# Reading a nanobody interface through its mutations: a helix-turn-helix protein as target

The target is a helix-turn-helix protein from *Chitinophaga*.

Target sequence: MAGKKSEKLDQEYYKRLGKRIKDLRISAGYKNADFFAYDHGIGRSQYSEYERGKDMRLSTLRKLAVAHGITVDVLLKGLA

Starting nanobody (VHH), the first parent, with residues numbered sequentially along the chain: QVQLQESGGGLVQPGGSLRLSCAASGLTSSIYAMGWFRQAPGKEREFVAMILVKLDLTDYADSVKGRFTISRDNGKNTVYLQMDSLKPEDTAVYYCAASSRAGGYSFLPSFYSSWGQGTQVTVSS

Predicted structure:
Amino acid sequence: MAGKKSEKLDQEYYKRLGKRIKDLRISAGYKNADFFAYDHGIGRSQYSEYERGKDMRLSTLRKLAVAHGITVDVLLKGLA
Amino acid sequence: QVQLQESGGGLVQPGGSLRLSCAASGLTSSIYAMGWFRQAPGKEREFVAMILVKLDLTDYADSVKGRFTISRDNGKNTVYLQMDSLKPEDTAVYYCAASSRAGGYSFLPSFYSSWGQGTQVTVSS
């Protein structure tokens, strides 16, 4: 029971983060996710999964924050 | 190309308030981020605040958190800096800055490709 609810809450959070990351990419002028991933040294196949809510390493999260010129805390602001 | 024009600077007493404006013109649809920096005599240009203009994500230097608020006019390409509880150490030339691309650190001046000419804010002792 607790493990299933915790897992569902985690997935909802990752989806919100993925949506934020997609919105940031679009606002940065990248219509194509692959171009964004290429320009910022993020694996292209993995990047699209992050936008869809795949969990990621902290190192990937830091790379995404740098790609957008912000800190991790700004990237995560308001998602919880 | 993006051109930036600051306004709203002036002389104010400690504890007072001032609102700076930054009007952007030119290729404004390409603007990704806007920010405010300040420079006191003999010091380096220092980060004050920034906004990711399409998502309204904001950040502030620790020295101004809770006193300054960055915002934008949705219908115009204008960004504001509301400065409350002003202190003599806030005295500086304030510069508006804009970037048309992601990447790097928005608290560094090198992140921004376009700059205004600056507006003087003086908080008298």
């Amino acid at each position: 029971m607790a493990g299933k609810k915790s897992e569902k809450l985690d997935q909802e959070y990752y989806k919100r983060l993925g949506k934020r990351i997609k919105d940031l990419r679009i606002s940065a002028g990248y219509k194509n996710a692959d171009f964004f991933a290429y320009d910022h040294g993020i694996g292209r196949s993995q990047y699209s999964e992050y936008e869809r809510g795949k969990d990621m390493r902290l190192s990937t999260l830091r790379k995404l924050a740098v790609a957008h010129g912000i800190t991790v805390d700004v990237l995560l602001k308001g998602l919880a | 190309q993006v051109q930036l024009q600051e306004s709203g600077g002036g002389l104010v007493q400690p504890g007072g308030s001032l609102r700076l404006s930054c009007a952007a013109s030119g290729l404004t649809s390409s603007i990704y981020a806007m920010g405010w920096f300040r420079q006191a005599p003999g010091k380096e240009r220092e980060f004050v605040a920034m906004i990711l203009v399409k998502l309204d994500l904001t950040d502030y230097a620790d020295s101004v958190k809770g006193r300054f608020t960055i915002s934008r006019d949705n219908g115009k390409n204008t960004v504001y800096l509301q400065m409350d509880s002003l202190k003599p150490e806030d005295t500086a030339v304030y510069y508006c800055a804009a970037s048309s691309r992601a990447g790097g650190y928005s608290f560094l001046p090198s992140f921004y490709s376009s700059w205004g000419q600056g507006t003087q804010v003086t908080v008298s002792s």

All structures here are computed models, and the effects on binding are estimates drawn from them that no experiment has yet tested.

## 1. L52Y/K54F/L57F/D59K

The predicted effect of this CDR2 mutant was strongly negative, so the starting nanobody remained the parent. In the parent, the binder's L52 packed against the target's I70, K54 against S27, L57 against R20 and D59 against V74. The mutant gave no reliable placement on the target, so its new contacts cannot be read. Three bulky aromatic rings and a reversed charge at position 59 may have been too much for this surface to accommodate, but the four mutations cannot be told apart.

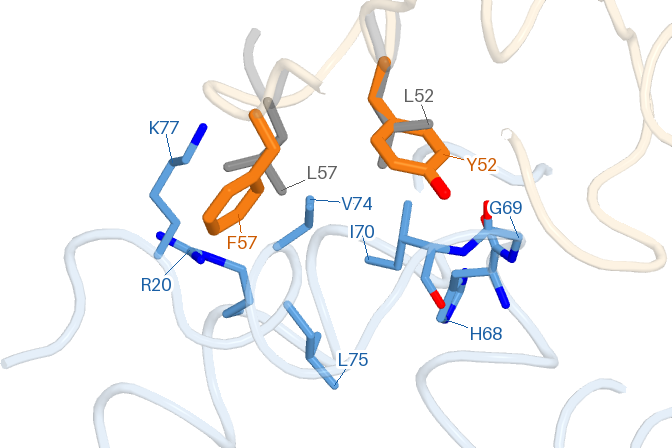
Close-up of L57F and L52Y, laid onto the earlier design's pose, with the old side chains in gray, the new ones in orange and target residues including R20, I70 and V74 in blue. Only one of the repeated predictions is pictured each time, with dashes for its possible hydrogen bonds; some don't hold up in repeat predictions, and the text doesn't count them.

## 2. Y32Q/L55H/L57F/A102T

For this mutant, predicted affinity was far lower than for the parent, which stayed the starting nanobody. The parent's Y32, in CDR1, packed on the target's S27 and A28 and hydrogen-bonded to H68. L55 packed on D23 and L24, L57 lay on R20, and A102 made only slight contact with the target. Again the model found no trustworthy pose. Q32 and H55 are more polar than the residues they replaced, which may have suited the nonpolar L24 and A28 poorly. The share of each mutation is unknown.

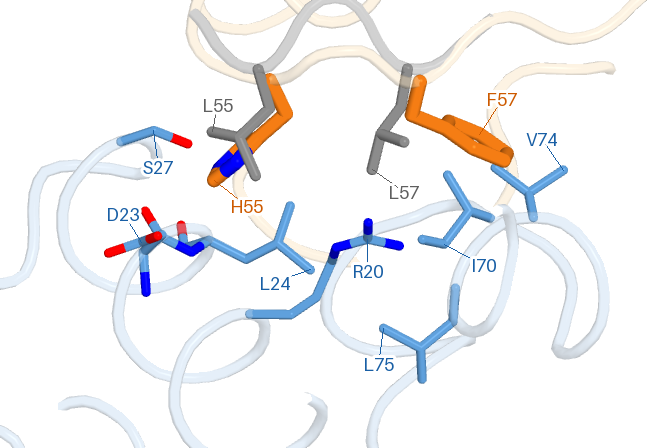
Close-up of L57F and L55H, laid onto the earlier design's pose, with target residues including R20, D23, L24 and V74.

## 3. Y32F

This single mutation was predicted to diminish binding greatly, and the parent was unchanged. Y32 had packed on the target's S27 and A28 while its side chain hydrogen-bonded to H68, including that residue's backbone. Phenylalanine keeps the ring but lacks the hydroxyl, so those hydrogen bonds were no longer available. That loss may have mattered in this particular parent. Since no dependable pose emerged for F32, the contacts alone do not account for so large a drop.

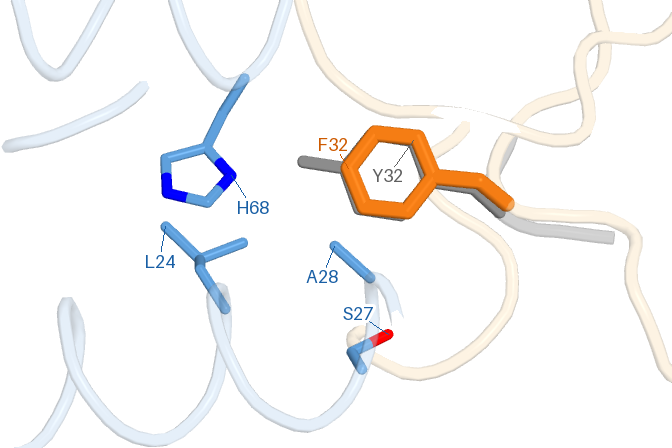
Close-up of Y32F, with the target's L24, S27, A28 and H68.

## 4. L52I

Here the modelled interaction became stronger, and L52I was carried forward into a new parent. L52 had packed on the target's I70; I52 packed on both L24 and I70. Leucine and isoleucine are equally greasy and nearly equal in size, so the change was one of shape. The branched side chain probably fitted better between these two nonpolar target residues.

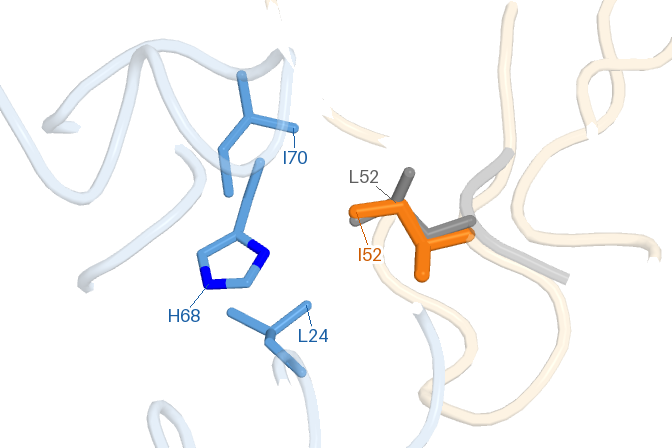
Close-up of L52I, with the target's L24, H68 and I70.

## 5. S106Y

Predicted affinity was higher for this mutant, which became the parent, now carrying I52 and Y106. The backbone of S106, in CDR3, had paired with the backbone of the target's G69, and its side chain had bonded there too. Y106 kept the backbone pairing, gave up the side-chain bond and packed on I70 and V74. Elsewhere, the binder's Y32 gained contact with L24 and L57 with V74, while I52 lost its packing on L24 and I70. The large aromatic side chain probably covered more nonpolar surface than serine could.

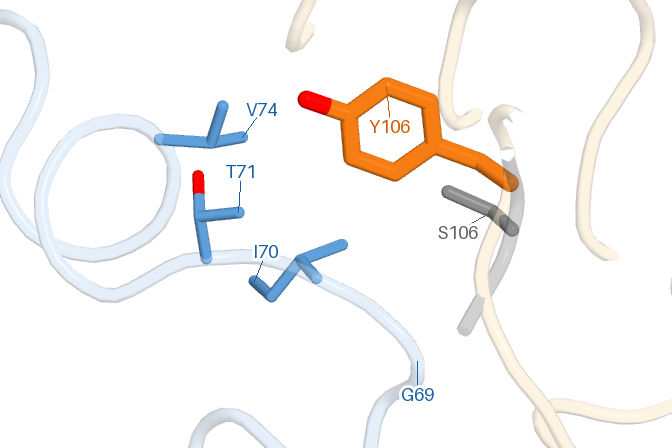
Close-up of S106Y, with the target's G69, I70, T71 and V74.

## 6. R101H

This mutant was predicted to bind about as well as its parent, so the mutation was not carried forward. Neither R101 nor H101 held a steady contact with the target. A side chain that does not touch its partner can often change with little consequence, which is the likely reading here.

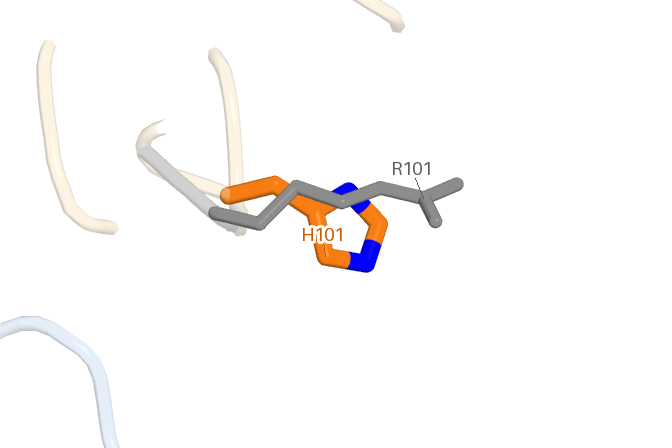
Close-up of R101H, where no target residue lies close enough to be drawn.

## 7. Y106A/F111Y

The modelled interaction got weaker, and the parent kept Y106 and F111. A106 retained the backbone pairing with the target's G69 but lost the packing on I70 and V74. At the other site, F111 had made only slight contact with G69, whereas Y111 packed on it and hydrogen-bonded to the backbone of H68. The binder's I52 also regained L24 and I70. These gains apparently did not repay the loss of a large aromatic side chain, though the pair was not tested separately.

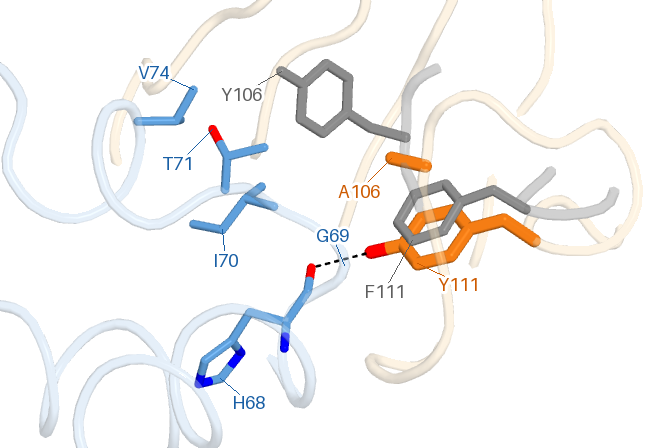
Close-up of Y106A and F111Y, with target residues including H68, G69, I70 and V74.

## 8. Y32F/Y105E

The predicted effect was strongly negative, and the parent stood. Y32 now packed on the target's L24, S27 and A28 and hydrogen-bonded to the backbone of H68; Y105 packed on G69 and I70. No pose could be trusted for the mutant. Glutamate swaps an aromatic ring for a negative charge, a poor match for nonpolar I70, and this may have contributed. Y32F was present as well, so the blame cannot be assigned.

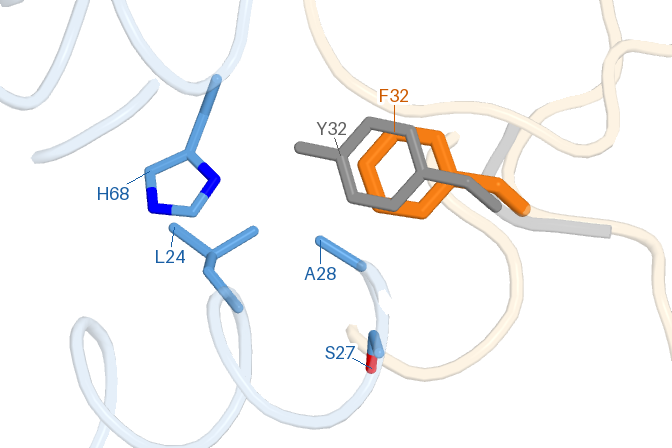
Close-up of Y32F, with the target's L24, S27, A28 and H68.

## 9. Y32F/L55I

This mutant was predicted to boost binding, and both mutations passed into the new parent. F32 packed on the target's L24, S27, A28 and H68, trading the tyrosine's hydrogen bond for broader contact. I55 held the same neighbors as L55, D23 and L24. A less polar ring may suit the greasy part of this patch. Yet Y32F alone had scored very poorly in the starting nanobody. The parent now differed at positions 52 and 106, and L55I came along too; the contacts do not show which difference mattered.

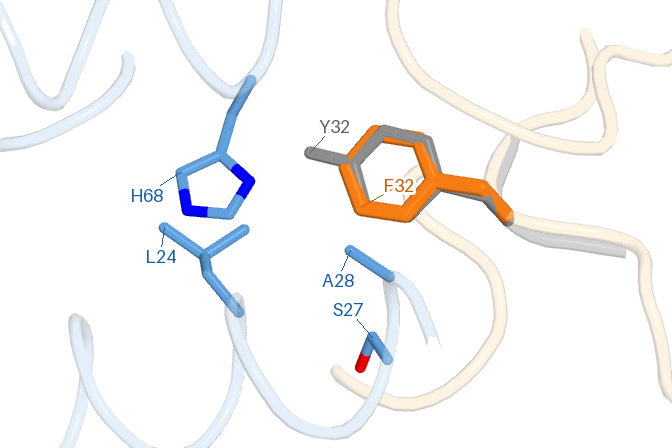
Close-up of Y32F, with the target's L24, S27, A28 and H68.

## 10. Y105W/Y106A

Predicted affinity was essentially unchanged, and the parent was kept. W105 packed on the target's G69 and I70, as Y105 had, and added V66. A106 kept its backbone pairing with G69 but lost I70 and V74, while the binder's I52 regained I70. The larger ring at 105 may have offset the smaller side chain at 106.

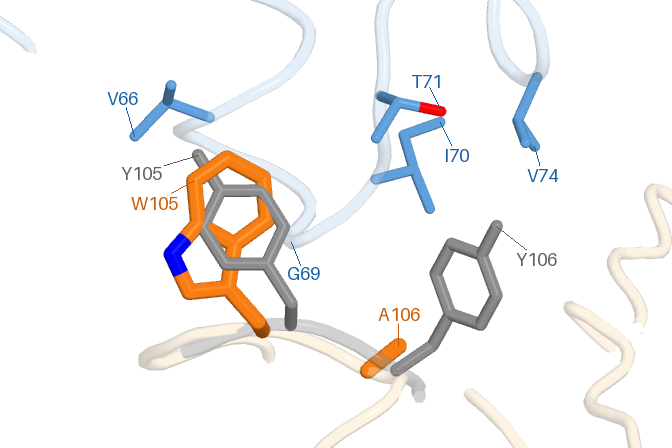
Close-up of Y105W and Y106A, with target residues including V66, G69, I70 and V74.

## 11. F32I/I55E/L57R/G104R

This mutant was predicted to bind far more weakly, leaving the parent in place. F32 had packed on the target's L24, S27, A28 and H68, I55 on D23 and L24, and L57 on R20 and V74; G104 only brushed G69. The mutant had no believable pose. Like charges repel, so E55 near the target's D23 and R57 near its R20 are plausible culprits, but four mutations were made at once.

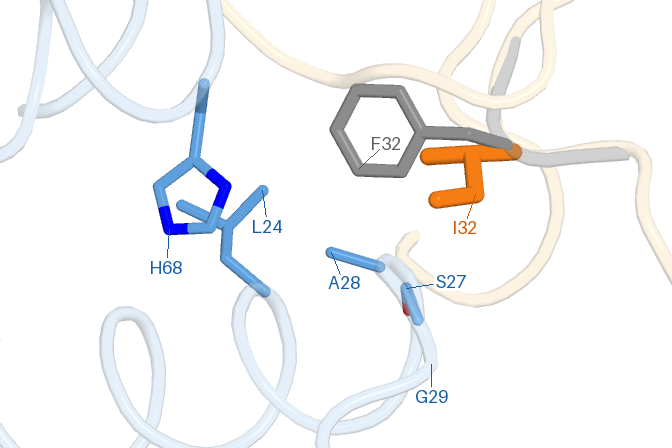
Close-up of F32I, laid onto the earlier design's pose, with target residues including L24, S27, A28 and H68.

## 12. F32L/I55Y

The modelled interaction again became much weaker, and F32 and I55 were retained. In the parent, F32 covered the target's L24, S27, A28 and H68, and I55 sat against D23 and L24. The mutant's pose was too uncertain to interpret. Leucine is greasy but has no aromatic ring, and tyrosine is much larger than isoleucine. Either change could have disturbed the fit, and the data do not say which.

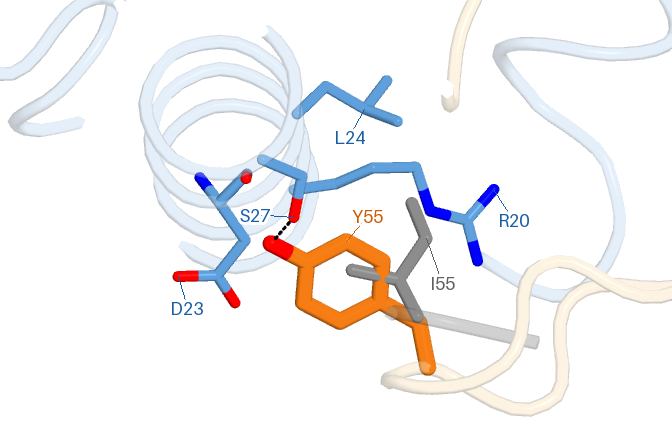
Close-up of I55Y, with the target's R20, D23, L24 and S27.

## 13. Y105W

Tested alone, this mutation left predicted binding about level with the parent, which did not change. W105 kept the target's G69 and I70 and reached V66, as it had beside A106. The added contact brought no clear benefit. Because Y105W/Y106A had also matched this same parent, Y106A seems to cost little once W105 is present.

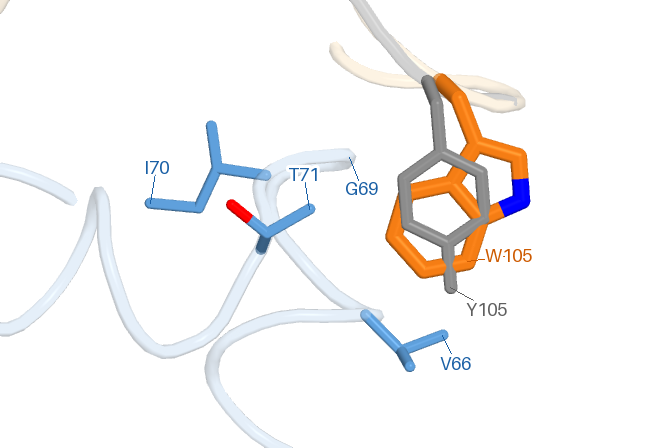
Close-up of Y105W, with the target's V66, G69, I70 and T71.

## 14. F32N/A102R/Y105S/Y106S

The predicted effect was heavily negative, and none of the four mutations was kept. The parent's F32 packed on the target's L24, S27, A28 and H68, A102 on H68, Y105 on G69 and I70, and Y106 on I70 and V74. No dependable placement was found for the mutant. Three aromatic side chains had given way to small polar ones, which probably stripped away much of the nonpolar contact. A102R may have added to the damage.

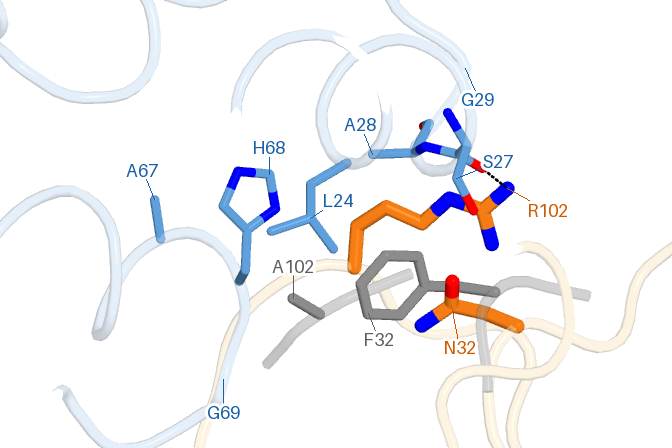
Close-up of A102R and F32N, with target residues including L24, A28, A67 and H68.

## 15. S99G/R101H/Y105W/Y106A

Predicted affinity was higher, and all four mutations were carried forward. H101 packed on the target's A28 and H68, and its side chain hydrogen-bonded to H68 and to the backbone of A67. W105 packed on V66, G69 and I70, A106 kept the backbone pairing with G69, and the binder's I52 regained I70. A102 lost H68, and G99, like S99, made no steady contact. Histidine is both aromatic and polar, so it can pack and hydrogen-bond at once, which may have helped. R101H had been neutral in an earlier parent, as had Y105W/Y106A in this one, so the gain may belong to the combination; S99G was never isolated.

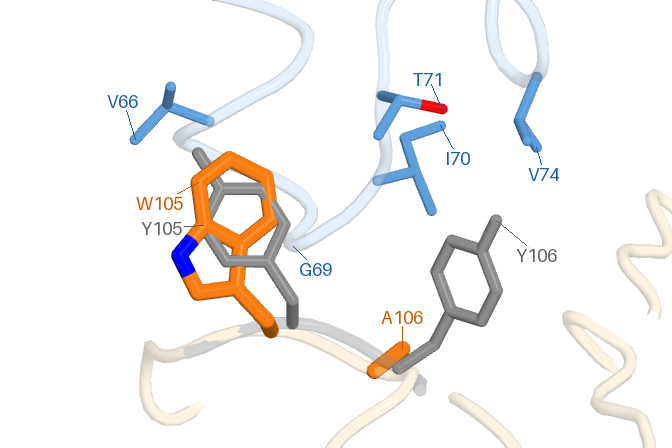
Close-up of Y105W and Y106A, with target residues including V66, G69, I70 and V74.

## 16. F32Y/I52L/H101R/A106S

This mutant was predicted to diminish binding, and the parent was retained. Y32 hydrogen-bonded to the backbone of the target's H68 but no longer packed on L24 or H68, and L52 made only slight contact with L24 and I70. R101 still packed on A28 and H68, and bonded to the backbones of V66 and A67. S106 added a side-chain bond to the backbone of G69. The extra polar contacts apparently did not make up for the lost nonpolar packing, though the mutations were not separated.

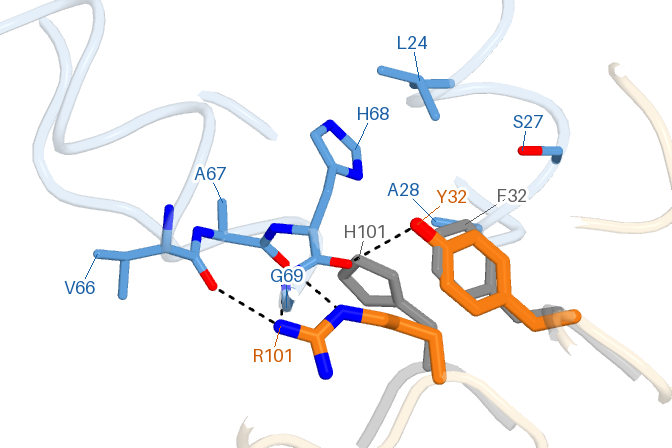
Close-up of H101R and F32Y, with target residues including L24, A28, V66, A67 and H68.

## The best design

The best design was the mutant from trial 15. It differs from the starting nanobody by Y32F, L52I, L55I, S99G, R101H, Y105W and S106A, and its predicted affinity is far higher.

Final nanobody: QVQLQESGGGLVQPGGSLRLSCAASGLTSSIFAMGWFRQAPGKEREFVAMIIVKIDLTDYADSVKGRFTISRDNGKNTVYLQMDSLKPEDTAVYYCAAGSHAGGWAFLPSFYSSWGQGTQVTVSS

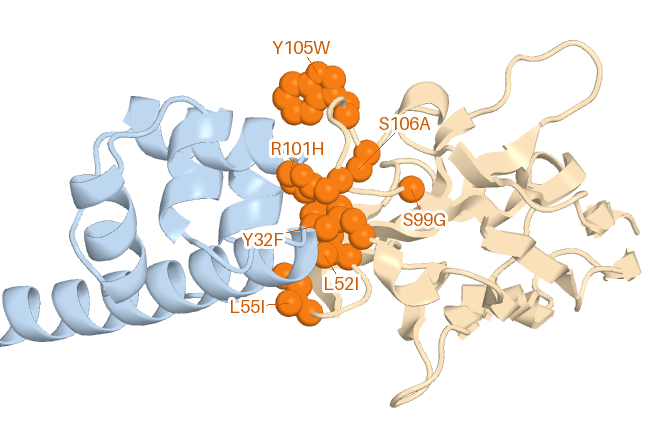
The whole final complex, with the target in pale blue, the binder in pale orange and the side chains that differ from the start shown as orange spheres.

## What this target wants from a binder

The predictions favor a greasy CDR1 and CDR2 surface against the target's L24, A28 and I70. At position 32 they favor an aromatic residue; isoleucine, leucine, asparagine and glutamine all appeared in failing combinations. The choice between F32 and Y32 depends on the rest of the binder.

At position 52, isoleucine is favored over leucine, with the single mutation as the clearest evidence. Position 55 seems to want a mid-sized aliphatic side chain beside D23 and L24; histidine, glutamate and tyrosine came only in poor mutants. L57 is best left alone, since phenylalanine and arginine fared no better in company.

In CDR3, a large aromatic residue at 105 suits V66, G69 and I70, and tyrosine and tryptophan look interchangeable on their own. Position 106 pairs with G69 through its backbone, so its side chain can vary: tyrosine helped early, while alanine was tolerated beside W105. H101 looks useful only in the right surroundings.

What to avoid, as far as the grouped mutations allow, is charge against the nonpolar patch, like charges near R20 or D23, and trading packing for a few more hydrogen bonds.